# Tuning a nanobody against an SMI1/KNR4 family protein

The target is an SMI1/KNR4 family protein from Actinomycetes, possibly just one domain of it. Its binding site spans helices, strands and loops, and mixes charged, polar and aromatic side chains.

Target sequence: MEEGARSGAEAARRLARTGRAEMLPGLSDAEFDRIEEEFGFAFSDDHRVFLAAGLPVGRPDPHGRPSPWPNWRGPDRDDLRWRLERPVDGVLFDVEHNSFWRREWGPRPAAPAEAVTAARAELATVPQMVPVYAHRYLPAGRGTHGHPVLSIQQTDVIYYGADLPDYVDREFNAAAAPRGWGEEDGEEAEATVPFWRDL

The binder is a 118-residue nanobody, and it starts as: QVQLVESGGGLVQPGGSLRLSCAASGFTFPIYDMNWYRQVPGQGLEWVTSIMDRGFAEYADSVKGRFTVSRDNPKSTVSLQMNSLKPEDTGVYYCMARSEADFDEEHWGQGTQVTVSS

Here is the predicted structure of the unmutated complex.
């Protein structure tokens, strides 16, 4: 708890120093309760403190591109639901279209629709991944902290930081850390991300 | 060195179809998200669709169900099949590649004109 709070606060300070995001007032306890109830997950302790210190949002994009920052306070709840579902939906896409199958799931059904149905059942128990920025994620879990930040696109999973402060430096502050992505970040992390780490 | 070249634009009647193509060179194509944008007269540039490395795609609400994006990684191409075209789809269509590693790294094509008119 205390270590996760320090990590979240440090990540927020690092992001604010970069000037790369517009910072709104952080989420209140009541706002966290509503989000967690609405979507059926609990933020990890470091992610929660990060968002409580300030809510990062994107400046309006002159080309109308969707913001990479999830707006937990905003009215577009379907966008948030889509961002929360995207990691699993990407895996299911690869099951259907790119021959993805895990040995642990037993024999792959021959029909693509049956394979997707079976995979969806297996995926119902994997850790919920919660968007930090674009397709960068931390796992959900009250009382947890110190997980690596993962970039997840379909079944292509890449470590983007050993923890949340490291991620913020690597993504937003090139002068503070070299841009390097790889499994070394996962080996240095204090906590792991079951299922997703093995993709 | 990086080049994106769009093709396949033209004049089509409302309800018609067109297939745009974007040929890419000068970078490692599979590690980029590929995007289509359009410059609509009087409305500026707007996002149309994005496609991830292995084919997972997202669409603007205005084109869902009518447009289909696809990519062929061995050929370094991305395509946009546009069906049930409407006059409001008129514009210059741009292909854009965005780096997975650096969201500020964007590469843009020169555009291809699509005109939907009677």
């Amino acid at each position: 708890m205390e270590e996760g709070a320090r990590s979240g606060a440090e990540a927020a300070r690092r992001l604010a120093r970069t000037g790369r995001a517009e910072m709104l007032p952080g989420l209140s306890d009541a706002e966290f309760d509503r989000i967690e109830e609405e979507f059926g997950f609990a933020f990890s302790d470091d992610h929660r403190v990060f968002l409580a210190a300030g809510l990062p949002v994107g400046r309006p994009d002159p080309h109308g591109r969707p913001s990479p920052w999830p707006n937990w306070r905003g009215p577009d709840r379907d966008d948030l639901r889509w961002r929360l579902e995207r990691p699993v939906d990407g895996v299911l896409f690869d099951v259907e279209h790119n021959s993805f199958w895990r040995r642990e799931w037993g024999p792959r059904p021959a029909a693509p629709a049956e394979a997707v149905t079976a995979a969806r059942a297996e995926l119902a128990t994997v850790p919920q991944m919660v968007p930090v920025y674009a397709h960068r994620y931390l796992p959900a879990g009250r009382g947890t902290h110190g997980h690596p930040v993962l970039s997840i696109q379909q079944t292509d999973v890449i470590y983007y930081g050993a923890d949340l402060p490291d991620y913020v430096d690597r993504e937003f502050n090139a002068a503070a850390a070299p841009r390097g992505w790889g499994e070394e970040d996962g080996e240095e992390a204090e906590a792991t991300v079951p299922f997703w780490r093995d993709l | 060195q990086v080049q994106l070249v769009e093709s396949g634009g033209g004049l089509v009647q409302p309800g018609g179809s067109l297939r745009l193509s974007c040929a890419a060179s000068g970078f490692t194509f599979p590690i980029y998200d590929m995007n289509w944008y359009r410059q609509v007269p009087g409305q500026g540039l707007e996002w149309v669709t994005s496609i991830m490395d292995r084919g997972f795609a997202e669409y603007a609400d205005s084109v869902k169900g009518r447009f289909t994006v696809s990519r062929d990684n061995p050929k370094s191409t991305v395509s946009l099949q546009m069906n049930s075209l409407k006059p409001e789809d008129t514009g210059v269509y741009y292909c854009m590649a965005r780096s997975e590693a650096d969201f500020d790294e964007e590469h843009w094509g020169q555009g291809t004109q699509v005109t939907v008119s009677s």

Numbering runs sequentially along each chain, without an antibody numbering scheme. Every structure and every mutation's effect comes from computational prediction, and none is measured. Each design mutates the best binder so far, called the reference, and is compared with it.

Design 1. Following R54->V + D104->Y, the predicted complex is far less stable. In the reference, R54 in CDR2 forms a salt bridge with target D94 and hydrogen bonds with target N98, Q154 and T155. D104 in CDR3 pairs with target R20. Neither replacement carries a charge, so both salt bridges become impossible. The variant has no reliable pose, and the two effects can't be separated.

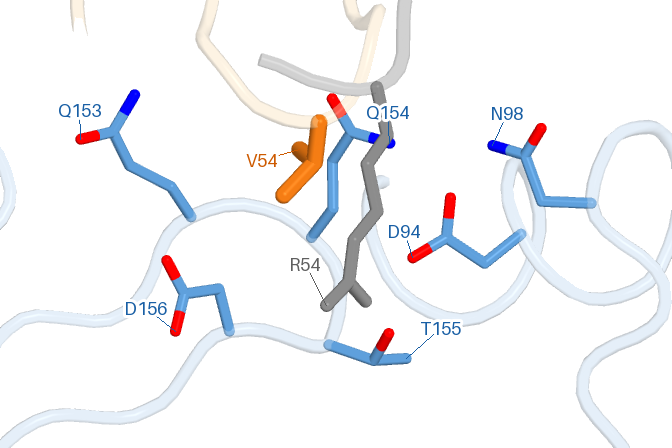
R54->V laid onto the reference pose near target D94, N98, Q154 and T155, with the old side chain gray, the new one orange and target residues blue. The close-ups each come from a single predicted structure, whose polar contacts are dashed; some don't hold up in repeat predictions, and the text doesn't count them.

Design 2. Here's what G55->S + E100->A does to this binder: it sharply lowers predicted affinity. G55 in CDR2 makes a backbone hydrogen bond to target Q154, while E100 in CDR3 bonds to target H135 and S151 and pairs with target R136. Alanine can't make those side-chain bonds, and serine may restrict the backbone at 55. No convincing pose emerges to show which matters.

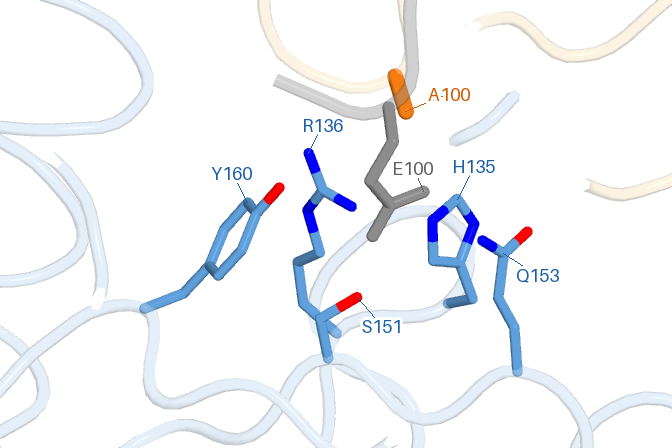
E100->A with target H135, R136, S151, Q153 and Y160.

Design 3. In silico, D33->T + R54->K should leave affinity about the same. In CDR1, D33's hydrogen bond to target Q153 fades to a light touch. K54 keeps the backbone bonds to target N98 and Q154, and its salt bridge goes to target D156 in place of D94. Another long, positive side chain appears to suit this acidic neighborhood. The starting binder remains the reference.

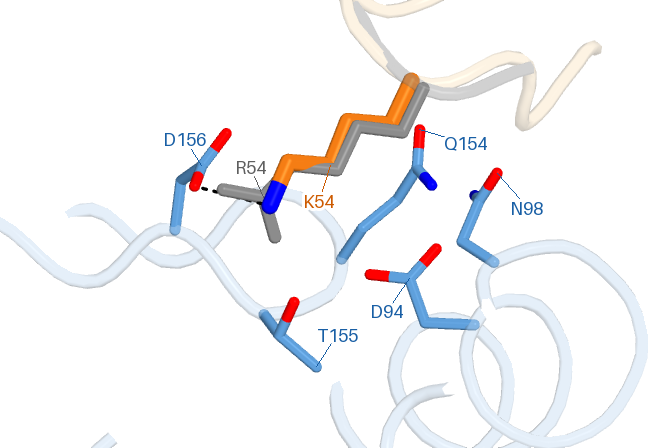
R54->K with target D94, N98, Q154, T155 and D156.

Design 4. All told, the R54->N + D102->N variant is predicted to bind much more weakly, and its placement is uncertain. D102 in CDR3 has no consistent target contact to lose, so suspicion falls on position 54. Asparagine can form hydrogen bonds, but it lacks the reach and charge that let arginine pair with target D94.

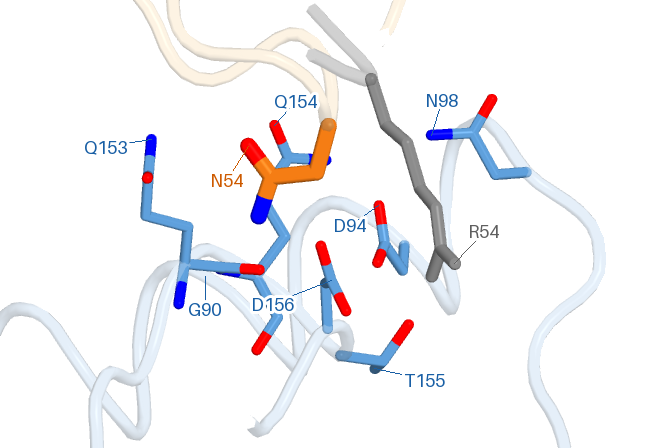
R54->N laid onto the reference pose near target D94, N98, Q154 and D156.

Design 5. Per the model, F56->N + E106->L probably impairs recognition of the target severely. The F56 ring in CDR2 rests against target D89, F93 and Q154, and E106 in CDR3 pairs with target R65. The mutations remove an aromatic surface on one side of the interface and a charge pair on the other. With no dependable pose, either could be responsible.

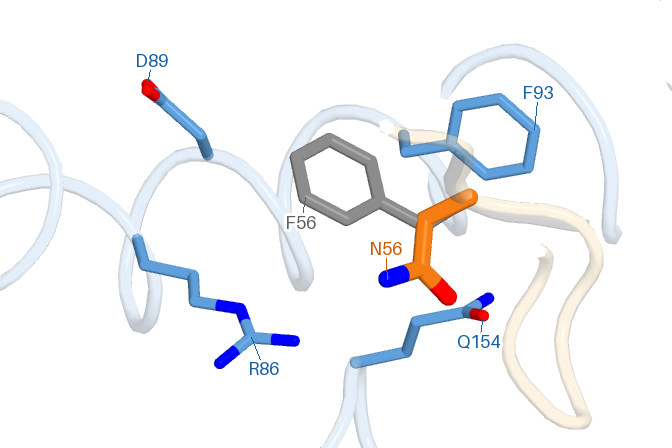
F56->N laid onto the reference pose near target R86, D89, F93 and Q154.

Design 6. Predicted binding verdict, R54->S + F103->D in the binder: much worse. Serine gives up the salt bridge to target D94. In CDR3, F103 lies along target Y133, A134, H135 and R136, a stretch that a small, charged aspartate would likely cover poorly. The model can't place this variant with confidence.

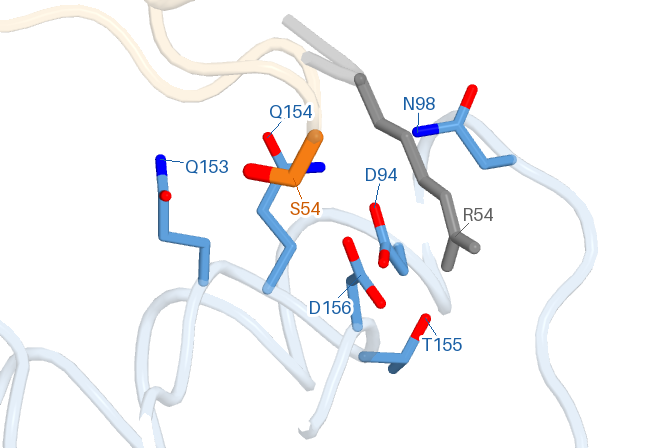
R54->S laid onto the reference pose near target D94, N98, Q154 and T155.

Design 7. Following R54->S + D104->L, the modelled complex is far less stable and has no settled pose. This time F103 stays, but leucine at 104 can't pair with target R20. Every design so far that removes the positive charge at 54 fares badly, which suggests the charge matters, although each also carries a second mutation.

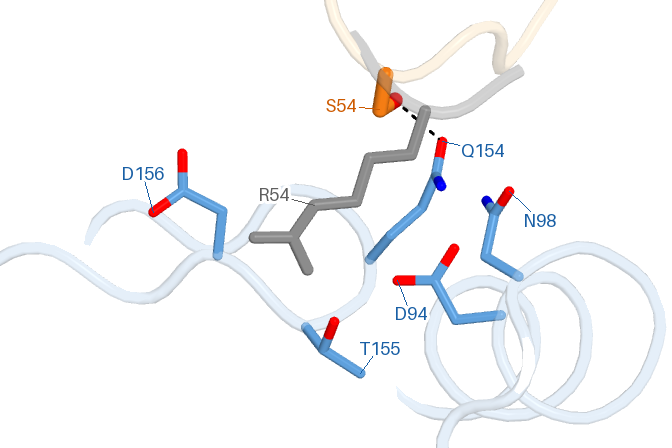
R54->S with target D94, N98, Q154, T155 and D156.

Design 8. Here's what F56->E + D102->F does to this binder: it greatly lowers expected affinity, leaving no trustworthy pose. Glutamate removes the ring that lies against target F93 and would bring a negative charge near target D89. Since D102 makes no lasting contact, position 56 is the likelier cause, though a bulky new residue at 102 could also interfere.

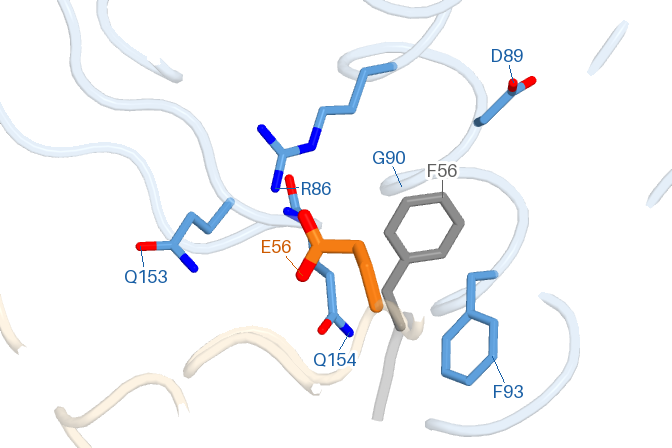
F56->E laid onto the reference pose near target R86, D89, F93 and Q154.

Design 9. In silico, D53->H + D102->N should raise affinity for the target. D53 in CDR2 sits close to target D156, one negative charge facing another. Histidine removes that pairing, and it leans against and hydrogen bonds to target Q153. Next door, R54 gains a salt bridge to target D156 and loses its bond to target T155. N102 still has no regular contact, so relief of repulsion at 53 is the more plausible explanation. This design becomes the reference.

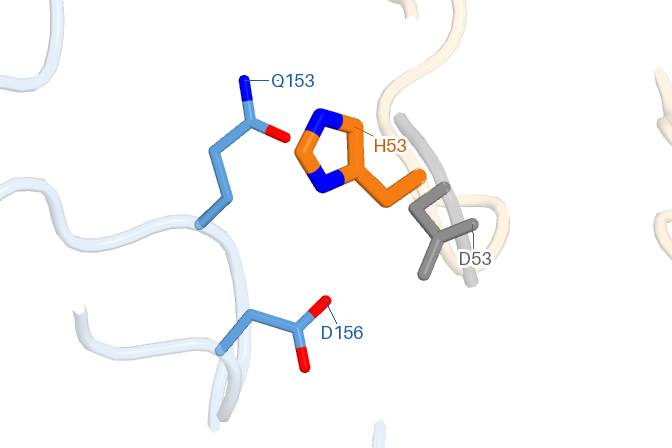
D53->H with target Q153 and D156.

Design 10. All told, the A101->L + D104->R variant is predicted to bind about as well as the reference. In CDR3, A101 only grazes the target, whereas L101 makes a backbone hydrogen bond to target Y160. R104 turns the salt bridge with target R20 into a meeting of like charges, but bonds to the backbone of target E171. Gains and losses may cancel, and the R20 pairing looks dispensable here. Neither mutation is kept.

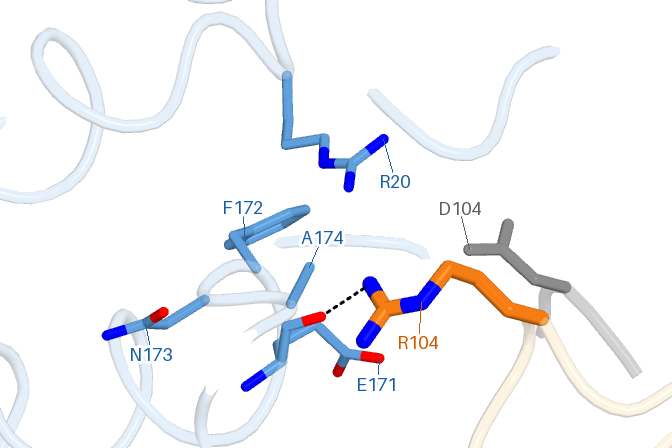
D104->R with target R20, E171, F172, N173 and A174.

Design 11. Per the model, E100->R + A101->G probably enhances recognition of the target. Position 100 keeps its backbone bonds to target R136 and Y160, but switches its salt bridge from target R136 to target D156. The long arginine also lies against target Q153 and I158 and bonds to target S151. G101 makes only glancing contacts, though its flexibility may help its neighbor fit. Both mutations enter the new reference.

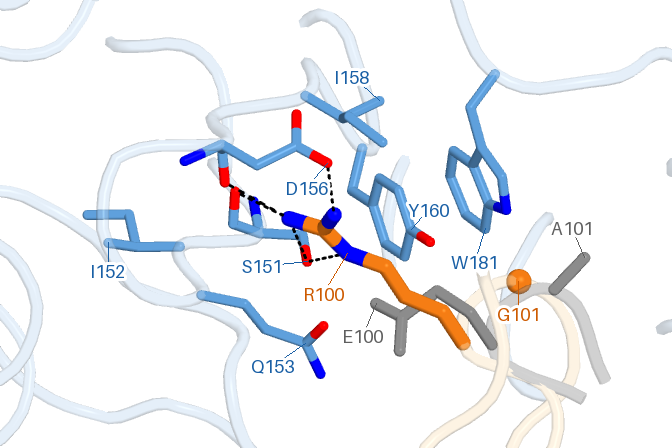
E100->R + A101->G with target S151, Q153, D156, I158 and Y160.

Design 12. Predicted binding verdict, R54->E + F103->P in the binder: much worse, with no credible pose. R54 now holds target N98 and Q154 through hydrogen bonds, and glutamate would put a negative charge near target D94 and D156. Proline removes the F103 ring from target P68, Y133 and A134 and constrains the CDR3 backbone. Either mutation could be damaging.

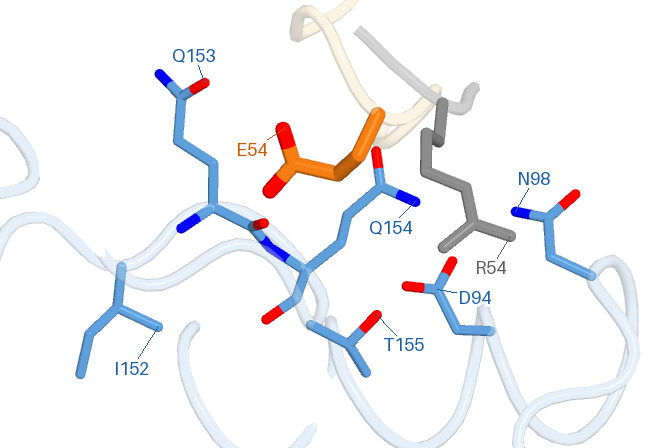
R54->E laid onto the reference pose near target D94, N98, Q153 and Q154.

Design 13. Following I31->E + M52->F, the predicted complex is more stable. Position 31 in CDR1 has no persistent contact before or after. F52 in CDR2 touches the same target residues as methionine: R86, H135, Q153 and Q154. A broad, rigid ring may fill that space better, although the contacts alone don't explain the gain. Meanwhile, R100 trades its bonds to target S151 for one to target Q153. This design takes over as the reference.

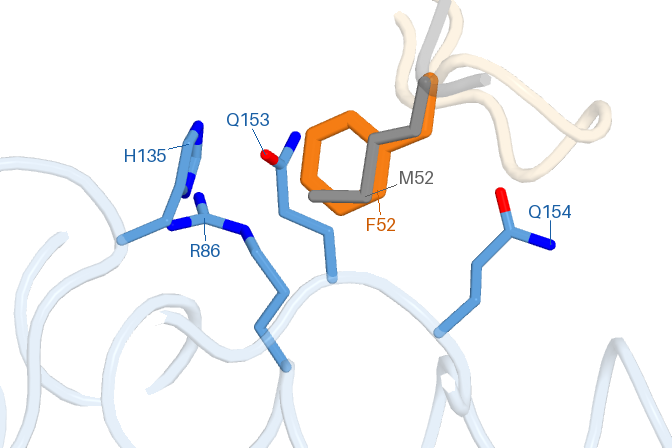
M52->F with target R86, H135, Q153 and Q154.

Design 14. Here's what R100->K + G101->D does to this binder: it lowers computed affinity by a wide margin. Lysine keeps the salt bridge to target D156 but loses the hydrogen bond to target Q153. D101 gains bonds to target Y160 and W181, yet F52 loses contact with target H135 and Q154. Positive charge at 100 may not be enough, or the aspartate may pull the loop out of position.

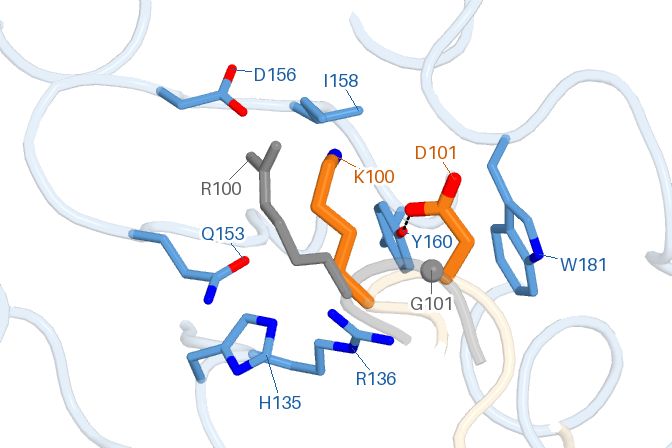
R100->K + G101->D with target R136, Q153, D156, Y160 and W181.

Design 15. In silico, F52->M + E58->D should lower affinity for the target. Methionine returns to the same four target neighbors. In CDR2, the shorter D58 keeps the salt bridge to target R86 but rests against and bonds to target W82. Framework residue W108 also loses touch with target R65. The result fits a preference for phenylalanine at 52, though the mutation at 58 may share the cost.

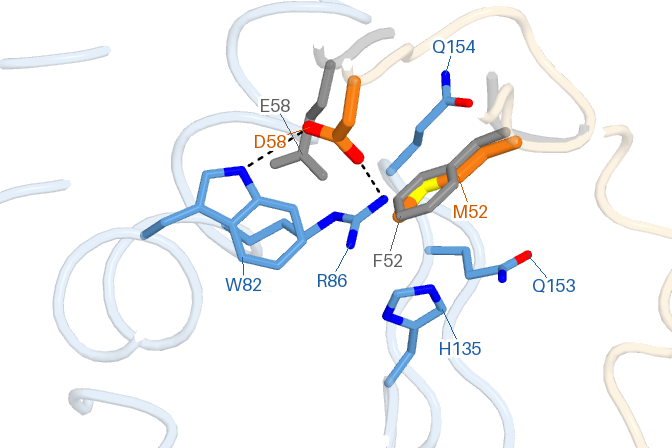
F52->M + E58->D with target W82, R86, H135, Q153 and Q154.

Design 16. All told, the D33->Y + G101->F variant is expected to bind much like the reference. Y33 gives up the bond to target Q153 and instead stacks up against target H135, with a hydrogen bond. F101 touches target I158 and makes backbone bonds to target R136 and Y160. There appears to be room for both rings, but the added contacts bring no net gain, and the reference stays.

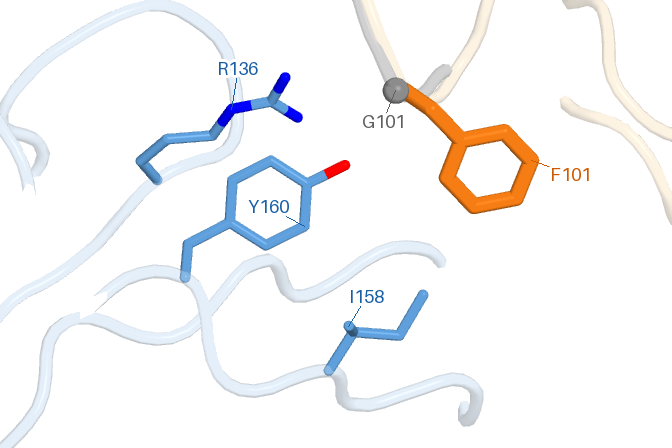
G101->F with target R136, I158 and Y160.

Design 17. Per the model, F52->L + F103->S probably impairs recognition of the target heavily. Leucine still reaches target Q153 and Q154, but no longer R86 or H135. Serine exchanges the ring's contacts with target P68, Y133 and A134 for a hydrogen bond to target E171. R100 also loses its backbone bond to target R136. Shrinking both aromatic side chains likely costs more than the new polar contacts return.

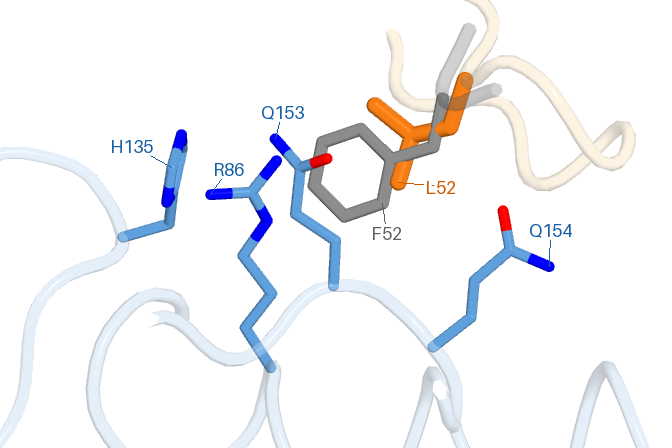
F52->L with target R86, H135, Q153 and Q154.

Design 18. Predicted binding verdict, E58->D + G101->T in the binder: much worse. D58 again turns to target W82, and this time the salt bridge to target R86 is gone. T101, like glycine, only brushes the target, though its branched side chain may strain the loop. Both designs carrying D58 fall behind, hinting that glutamate's extra length is useful.

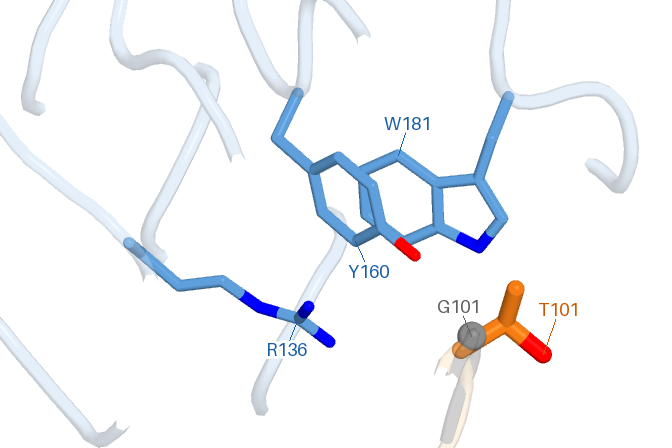
G101->T with target R136, Y160 and W181.

The best binder overall is design 13, which is predicted to bind far better than the start and has a confidently modelled interface. It carries I31->E + M52->F + D53->H + E100->R + A101->G + D102->N.

Final sequence: QVQLVESGGGLVQPGGSLRLSCAASGFTFPEYDMNWYRQVPGQGLEWVTSIFHRGFAEYADSVKGRFTVSRDNPKSTVSLQMNSLKPEDTGVYYCMARSRGNFDEEHWGQGTQVTVSS

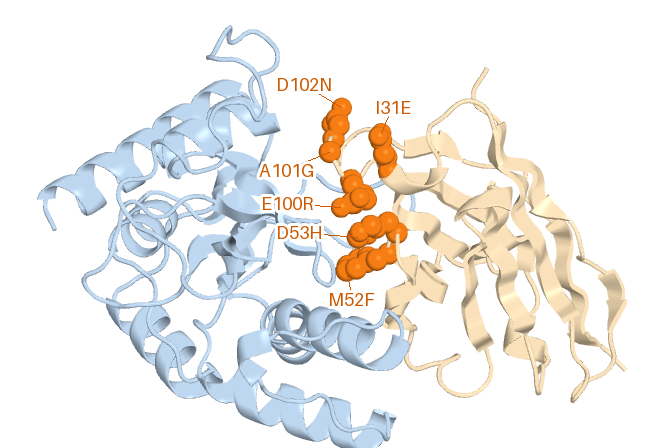
The whole final complex, with the target pale blue, the binder pale orange and side chains that differ from the start as orange spheres.

What does this target want? Because the mutations come in pairs, preferences at single positions remain inferences. Around target Q153, Q154 and D156, the predictions favor histidine at binder position 53, arginine at 100 and a long, positive side chain at 54. R54 and G55 also hold target Q154 through their backbones.

The predictions also favor three phenylalanines: F52 between target R86 and H135, F56 against target F93, and F103 against target P68 and Y133. Glutamate at 58 reaches target R86, while E106 and the framework residues Y37, L45, W47 and W108 meet the target loop from H63 to P66. Positions 33 and 104 look more forgiving, and 101 accepts glycine, leucine or phenylalanine in the combinations tried.

The predictions argue against acidic residues at 53 and 54, short neutral ones at 54, a shorter acid at 58, and the loss of any of the three phenylalanine rings.